# Designing a minibinder against a Bacteroidota NADH-quinone oxidoreductase

The binder covered a largely hydrophobic surface of NADH-quinone oxidoreductase from Bacteroidota, made up of helical residues, a strand edge and long loops running to the C-terminus. The starting design was a 92-residue minibinder with one helix and four strands. Every structure and outcome here was computed, and no affinity was measured.

Target sequence: MTNEELKNVLTELLPSAVFEDGGEWVNLFLEASEWKASALKLRNFVSAPFNFMFCLTCVDWKTHFTMVYHLRSTTTLDNIVVKVKLDKTNPEIMTVSDIWRTAEMLEREVYDLFGVQFLEHPDLRRLLLTDDWVGYPLRKDYEDPINMIKL

Starting binder sequence: ERERLLRAVRKFAKEIMGYDDEDENINVYVFKKDGKIYLFISRLVYYDDDDDDDDYMIYTLYFVRVKRDGDDYEIEEIVEVKTYRIDLDDDN

A model of the two together, with the target as the first chain:
């Protein structure tokens, strides 16, 4: 689908979504409280089932976190980016690891580095940092704030 | 400083991870603790196999400590490496 066609369809599927202009792919914001229900609608969307989550990142904006989910339909080859704002003082969001298998490890990566609590995750624990590691190193209030580097 | 770190990451990717500049997703997170510089490196490789619907991903994580040595960063220790297979299908 074109980006305009995809926006029209997604507006009907997710009436509360707020679309963002200027990207190669359709970008939309959803409220954290609506994420799990919306994720199920996206996964089960008959016209373009978003069955593949291929990237999950978190951005620290000092005042809040933004979760960034990259979803693809393997049947239509459409891509979307879903963004969810989280309160930094108590960052919680429902797990989607029961919807997309890649989320199980990718949510643990975000937990390990940012401390986002993925509610109902089956095994939410540090992935790579040691158990005695204090704090979450990618938060901007950590000792030395750090940027993600992509190749 | 960023460019020095990028050079070290590219060298690590080619020499240790076996990265060959294919279109693979490698993410690097850089942070400091107690005066030491760490790299958290994640790599996702997608494999599509037409037989038996067994598409999967290999997810590999590297936790690496580096130090400044002259004009470049050098790998001081590979603290941890973990590799996971993630099976994909239409239902999940």
């Amino acid at each position: 689908m074109t980006n305009e066609e995809l926006k029209n369809v997604l507006t009907e599927l997710l009436p509360s979504a707020v679309f963002e202009d200027g990207g190669e792919w359709v970008n939309l914001f959803l409220e954290a409280s609506e994420w799990k229900a919306s994720a199920l609608k996206l996964r089960n969307f008959v016209s373009a089932p978003f069955n593949f989550m291929f990237c999950l990142t978190c951005v620290d904006w000092k005042t809040h976190f933004t979760m960034v989910y990259h979803l693809r339909s393997t049947t239509t080859l459409d891509n979307i980016v879903v963004k969810v704002k989280l309160d930094k003082t108590n960052p919680e969001i429902m797990t989607v690891s029961d919807i997309w298998r890649t989320a199980e490890m990718l949510e643990r990566e975000v937990y390990d580095l940012f401390g986002v609590q993925f509610l109902e995750h089956p095994d939410l624990r540090r992935l790579l940092l040691t158990d005695d590691w204090v704090g979450y190193p990618l938060r901007k209030d950590y000792e030395d704030p750090i940027n993600m580097i992509k190749l | 400083e960023r460019e020095r770190l990028l050079r070290a990451v590219r060298k690590f990717a080619k020499e240790i991870m076996g990265y060959d500049d294919e279109d693979e997703n490698i993410n690097v997170y850089v942070f400091k603790k107690d005066g030491k510089i760490y790299l958290f490196i994640s790599r996702l490789v997608y494999y599509d196999d037409d037989d038996d619907d067994d598409d999967y991903m290999i997810y590999t994580l590297y936790f690496v400590r580096v130090k400044r040595d002259g004009d470049d960063y050098e790998i001081e220790e590979i603290v941890e490496v973990k590799t996971y297979r993630i099976d994909l299908d239409d239902d999940n």

Each mutant was made from the running best, initially the starting design, and compared with it. All changes were in the binder.

## 1. Arginine 10 to lysine

Arg10, in the binder's helix, only grazed the target's Leu151. Lysine was predicted to be tolerated and was not carried forward. It made no consistent target contact, and the binder's Val28 and Tyr29 lost contacts with the target's tail. Position 10 probably contributed little with either side chain.

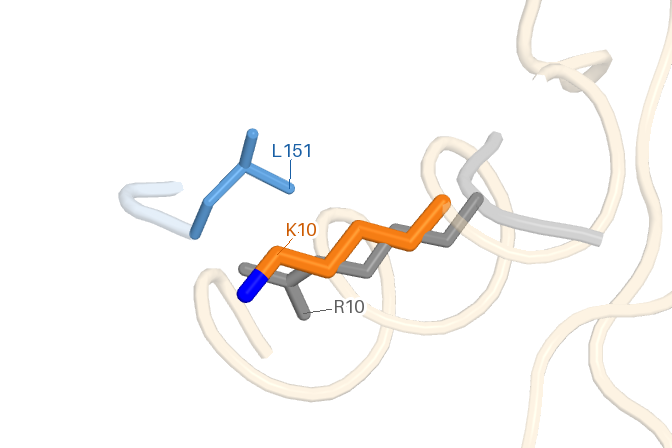
Arginine 10 to lysine near the target's Leu151, with the old side chain gray, the new one orange and target residues blue. Only one of the repeated predictions is pictured each time, with dashes for its possible hydrogen bonds; the description keeps to bonds found in a majority of the models.

## 2. Tyrosine 59 to histidine, leucine 61 to histidine, aspartate 90 to threonine

On the third strand, Tyr59 lay against the target's Met105, Leu106 and Leu127 and hydrogen-bonded to Glu109, while Leu61 touched Leu127 and Leu128. Asp90, in a loop, brushed the target's Arg43 and Asn51.

This mutant was predicted to bind far worse and was discarded. It could not be placed reliably on the target. Polar histidines may have suited the hydrophobic patch poorly, although no single change could be blamed.

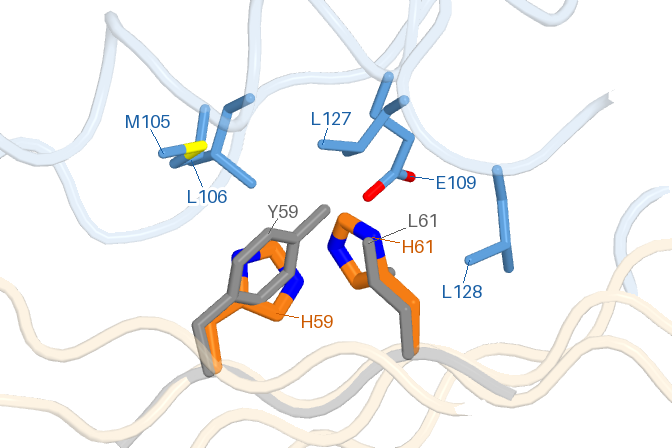
Tyrosine 59 and leucine 61 to histidine, overlaid on the earlier pose beside the target's Met105, Leu106, Glu109, Leu127 and Leu128.

## 3. Lysine 32 to arginine

Lys32, on the first strand, formed a salt bridge with the target's Asp144. With arginine, the modelled interaction was about as strong, and lysine stayed. The salt bridge persisted, suggesting that either positive side chain could serve.

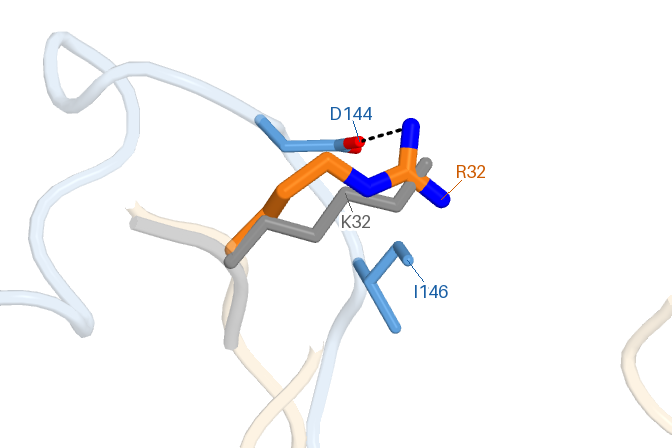
Lysine 32 to arginine beside the target's Asp144 and Ile146.

## 4. Tyrosine 62 to phenylalanine

Tyr62, on the third strand, had only marginal contact with the target's Leu128. The mutant was level by the score and was not kept. Phenylalanine was equally peripheral, so the hydroxyl apparently offered the interface little.

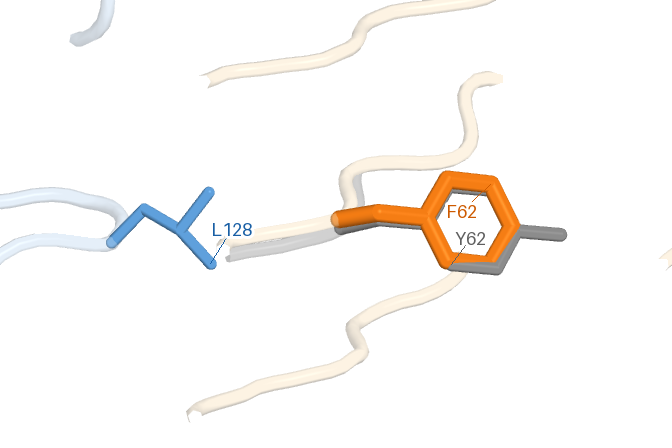
Tyrosine 62 to phenylalanine near the target's Leu128.

## 5. Glutamate 80 to asparagine

Glu80, on the fourth strand, rested against the target's Leu128. The change was predicted to be advantageous, and this mutant became the running best.

Asn80 kept that contact and added a hydrogen bond to Leu128's backbone. Elsewhere, the binder's Lys33 gained a hydrogen bond to the backbone of the target's Val134, while Lys82 lost one to that of Leu127. A neutral amide can donate hydrogen bonds, unlike a carboxylate, which may explain the gain.

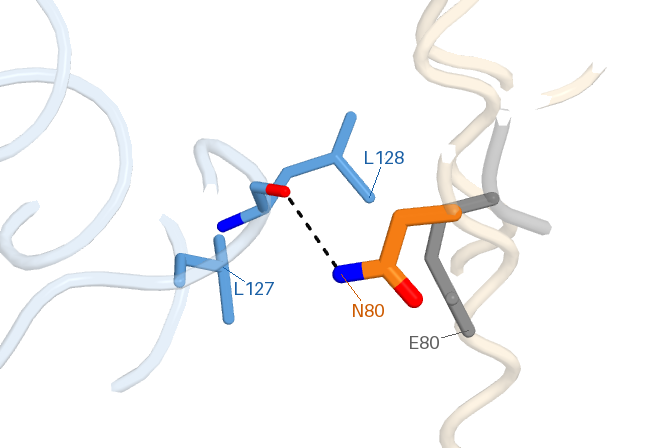
Glutamate 80 to asparagine beside the target's Leu127 and Leu128.

## 6. Leucine 6 to lysine

In the running best, the helix residue Leu6 touched the target's Leu151. Predicted binding hardly moved, so leucine was retained. Lys6 lay against the target's Ile149 instead, its long carbon chain plausibly standing in for leucine.

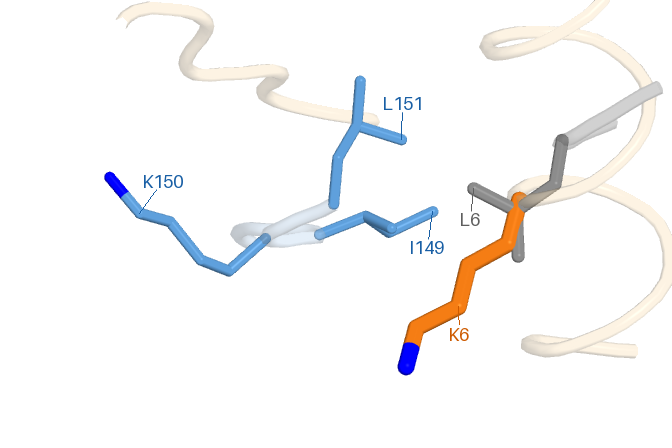
Leucine 6 to lysine beside the target's Ile149, Lys150 and Leu151.

## 7. Lysine 82 to isoleucine

Lys82, on the fourth strand, leaned on the target's Leu128. The modelled interaction got much weaker, and the change was rejected.

Ile82 touched both Leu127 and Leu128, but the binder's Phe31, Tyr59 and Ile86 lost contact with the target's Leu129, Leu127 and Arg101, respectively. The branched side chain may have shifted the sheet's fit, though these contacts did not fully explain so large a drop.

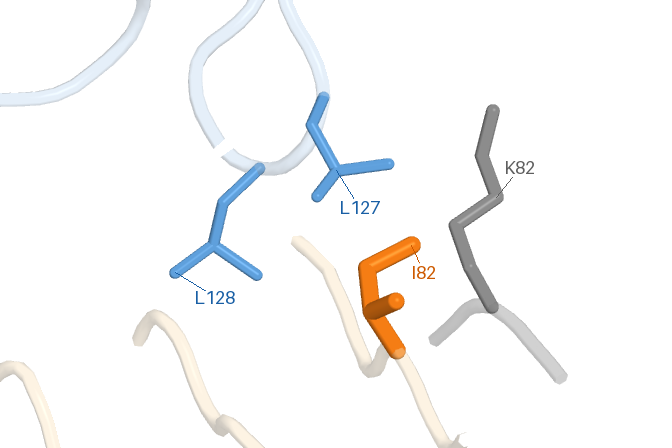
Lysine 82 to isoleucine beside the target's Leu127 and Leu128.

## 8. Leucine 61 to aspartate

Leu61 sat against the target's Leu127 and Leu128. Aspartate was predicted to be severely damaging and was not adopted. No dependable binding pose emerged, probably because burying a negative charge against leucines, close to the target's Glu109, was costly.

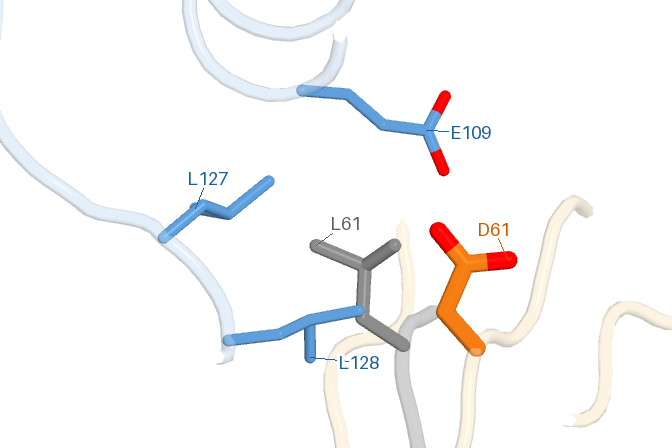
Leucine 61 to aspartate near the target's Glu109, Leu127 and Leu128.

## 9. Isoleucine 86 to serine

Ile86, on the fourth strand, contacted the target's Arg101 and Thr102. The mutant was far inferior by the score, and isoleucine stayed. The position of the binder on the target became uncertain. Serine, small and polar, presumably could not cover the nonpolar parts of those helical residues and may also have supported the strand less well.

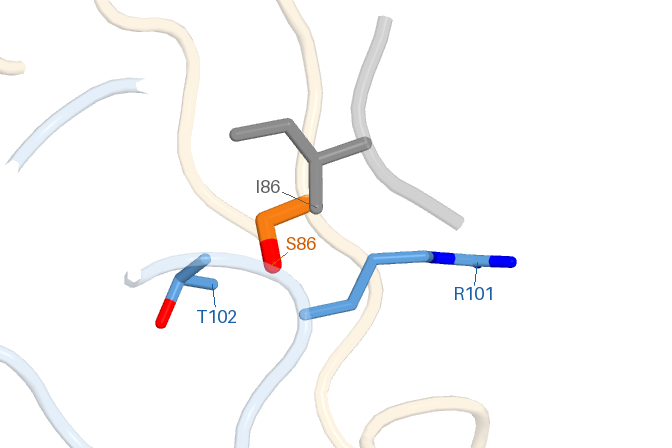
Isoleucine 86 to serine beside the target's Arg101 and Thr102.

## 10. Leucine 61 to alanine

Leu61, with its contacts to the target's Leu127 and Leu128, was changed again. Alanine was predicted to be tolerated but did not replace the running best.

Ala61 reached only Leu128. The binder's Ser42 gained a hydrogen bond to the target's Glu109, and Lys33 lost its bond to Val134. Set beside the aspartate mutant, this suggested that avoiding negative charge here mattered more than size.

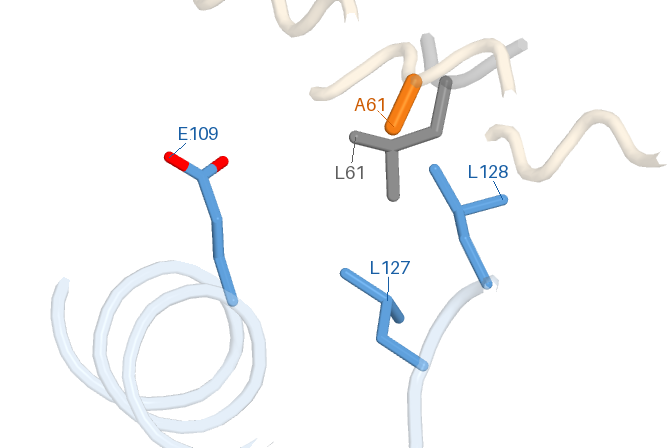
Leucine 61 to alanine near the target's Glu109, Leu127 and Leu128.

## 11. Phenylalanine 40 to valine

Phe40, on the second strand, spanned the target's Glu109, Leu113, Leu128 and Leu129. The mutant was predicted to bind worse and was dropped.

Val40 reached only Leu113 and Leu128. The binder's Leu61 now touched Glu109, but Lys33, Tyr59 and Lys82 lost target contacts. Valine was probably too small to fill the space the ring had occupied.

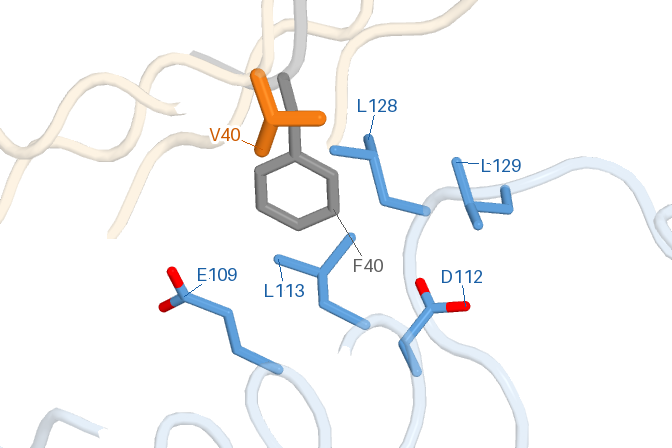
Phenylalanine 40 to valine among the target's Glu109, Asp112, Leu113, Leu128 and Leu129.

## 12. Phenylalanine 31 to leucine, phenylalanine 40 to leucine, leucine 44 to phenylalanine

Phe31, on the first strand, met the target's Leu129, Trp133 and Pro137. On the second strand, Phe40 covered the patch around the target's Leu113 and Leu128, and Leu44 touched Leu106.

Together the changes were predicted to be highly damaging, and none was kept. The model found no convincing complex. All the new residues were hydrophobic, so shape was the likelier problem, but their separate effects were unresolved.

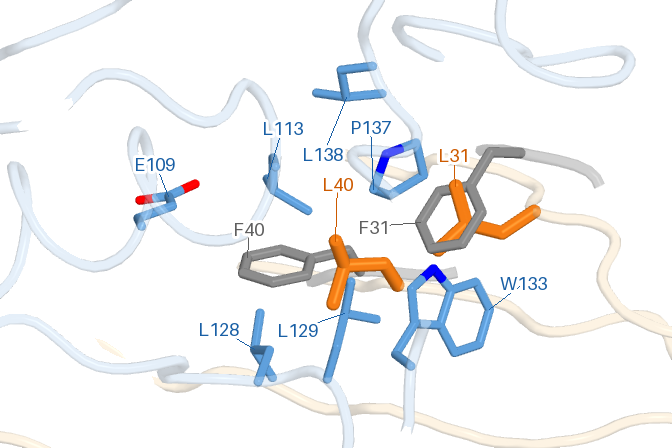
Phenylalanines 31 and 40 to leucine among the target's Glu109, Leu113, Leu128, Leu129, Trp133, Pro137 and Leu138.

## 13. Phenylalanine 63 to leucine

Phe63, on the third strand, contacted the target's Leu128, Leu129 and Trp133. The modelled interaction got stronger, making this mutant the running best. Leu63 still met both leucines but no longer reached Trp133. The smaller side chain may have fitted more comfortably, though the contacts alone did not account for the gain.

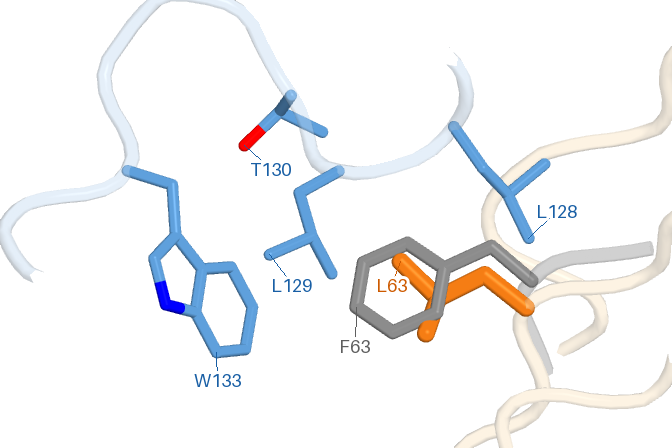
Phenylalanine 63 to leucine beside the target's Leu128, Leu129, Thr130 and Trp133.

## 14. Leucine 5 to tyrosine, serine 42 to threonine, tyrosine 84 to phenylalanine

Leu5, in the helix, touched the target's Ile149, and Ser42, on the second strand, grazed Glu109. Tyr84, on the fourth strand, lay against the target's Met105 and Leu127.

The mutant was superior by the score, and all three changes were carried forward. Tyr5 met Ile146 instead, Thr42 remained marginal, and Phe84 kept the same partners. The binder's Lys82 left Leu128 and regained its hydrogen bond to Leu127's backbone. A ring without a hydroxyl might have suited position 84's nonpolar surroundings, but no change was tested alone.

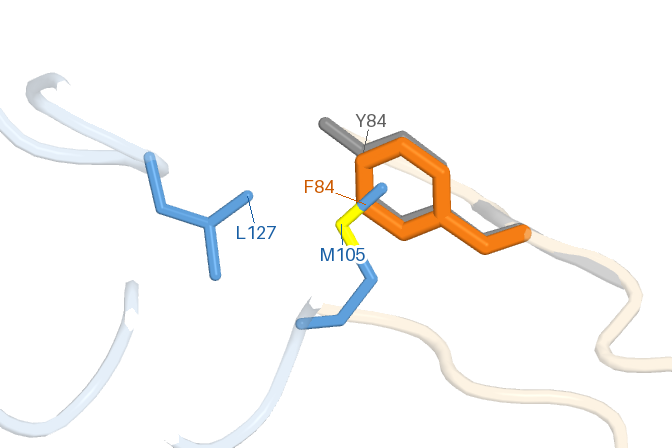
Tyrosine 84 to phenylalanine beside the target's Met105 and Leu127.

## 15. Isoleucine 26 to phenylalanine, isoleucine 37 to valine, valine 81 to serine

Ile26, on the first strand, touched the target's Leu151. Ile37, on the second, had no regular target contact, and Val81, on the fourth, just brushed Leu128.

The mutant was predicted to bind about equally well, so the running best stood. Phe26 lost steady contact with the target, while Val37 and Ser81 stayed peripheral. The binder's Lys82 now lay against Leu127, near the like charges of the target's Arg108 and Arg125. The effects were probably small or offsetting.

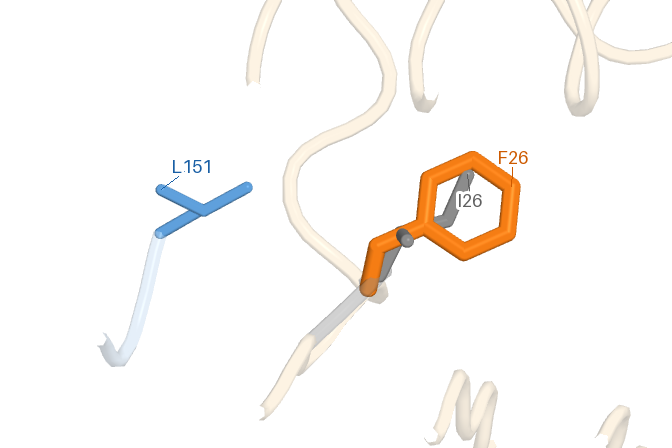
Isoleucine 26 to phenylalanine near the target's Leu151.

## The best design

The best design was mutant 14, which combined Tyr5, Thr42, Leu63, Asn80 and Phe84. It was predicted to bind far better than the start, with a confidently modelled interface.

Final binder sequence: ERERYLRAVRKFAKEIMGYDDEDENINVYVFKKDGKIYLFITRLVYYDDDDDDDDYMIYTLYLVRVKRDGDDYEIEEIVNVKTFRIDLDDDN

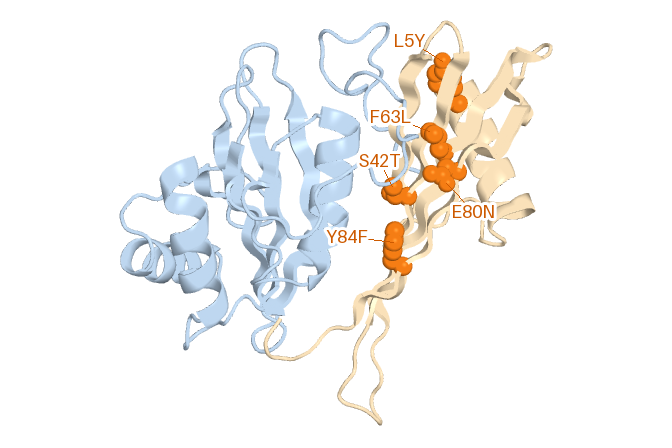
The final complex, with the target pale blue, the binder pale orange and side chains differing from the start shown as orange spheres.

## What the target wants

The predictions favored a hydrophobic sheet face over the target's Met105, Leu106, Leu113 and Leu127 to Leu129. In the binder, that meant a large ring at 40, a nonpolar residue at 61, leucine over phenylalanine at 63, and isoleucine at 86 against the target's Arg101 and Thr102. The binder's Phe31, Tyr59 and Phe84 also lined this face, although none was changed alone.

Around it, the models favored asparagine at 80 and lysine at 82, both bonding to the target's loop backbone, and accepted lysine or arginine at 32 opposite Asp144. The binder's Val28 and Val30 paired through their backbones with the target's tail, while positions 6, 10 and 62 accepted the changes tried.

The predictions argued against aspartate at 61, serine at 86, isoleucine at 82, valine at 40, and the combinations that altered several central side chains at once.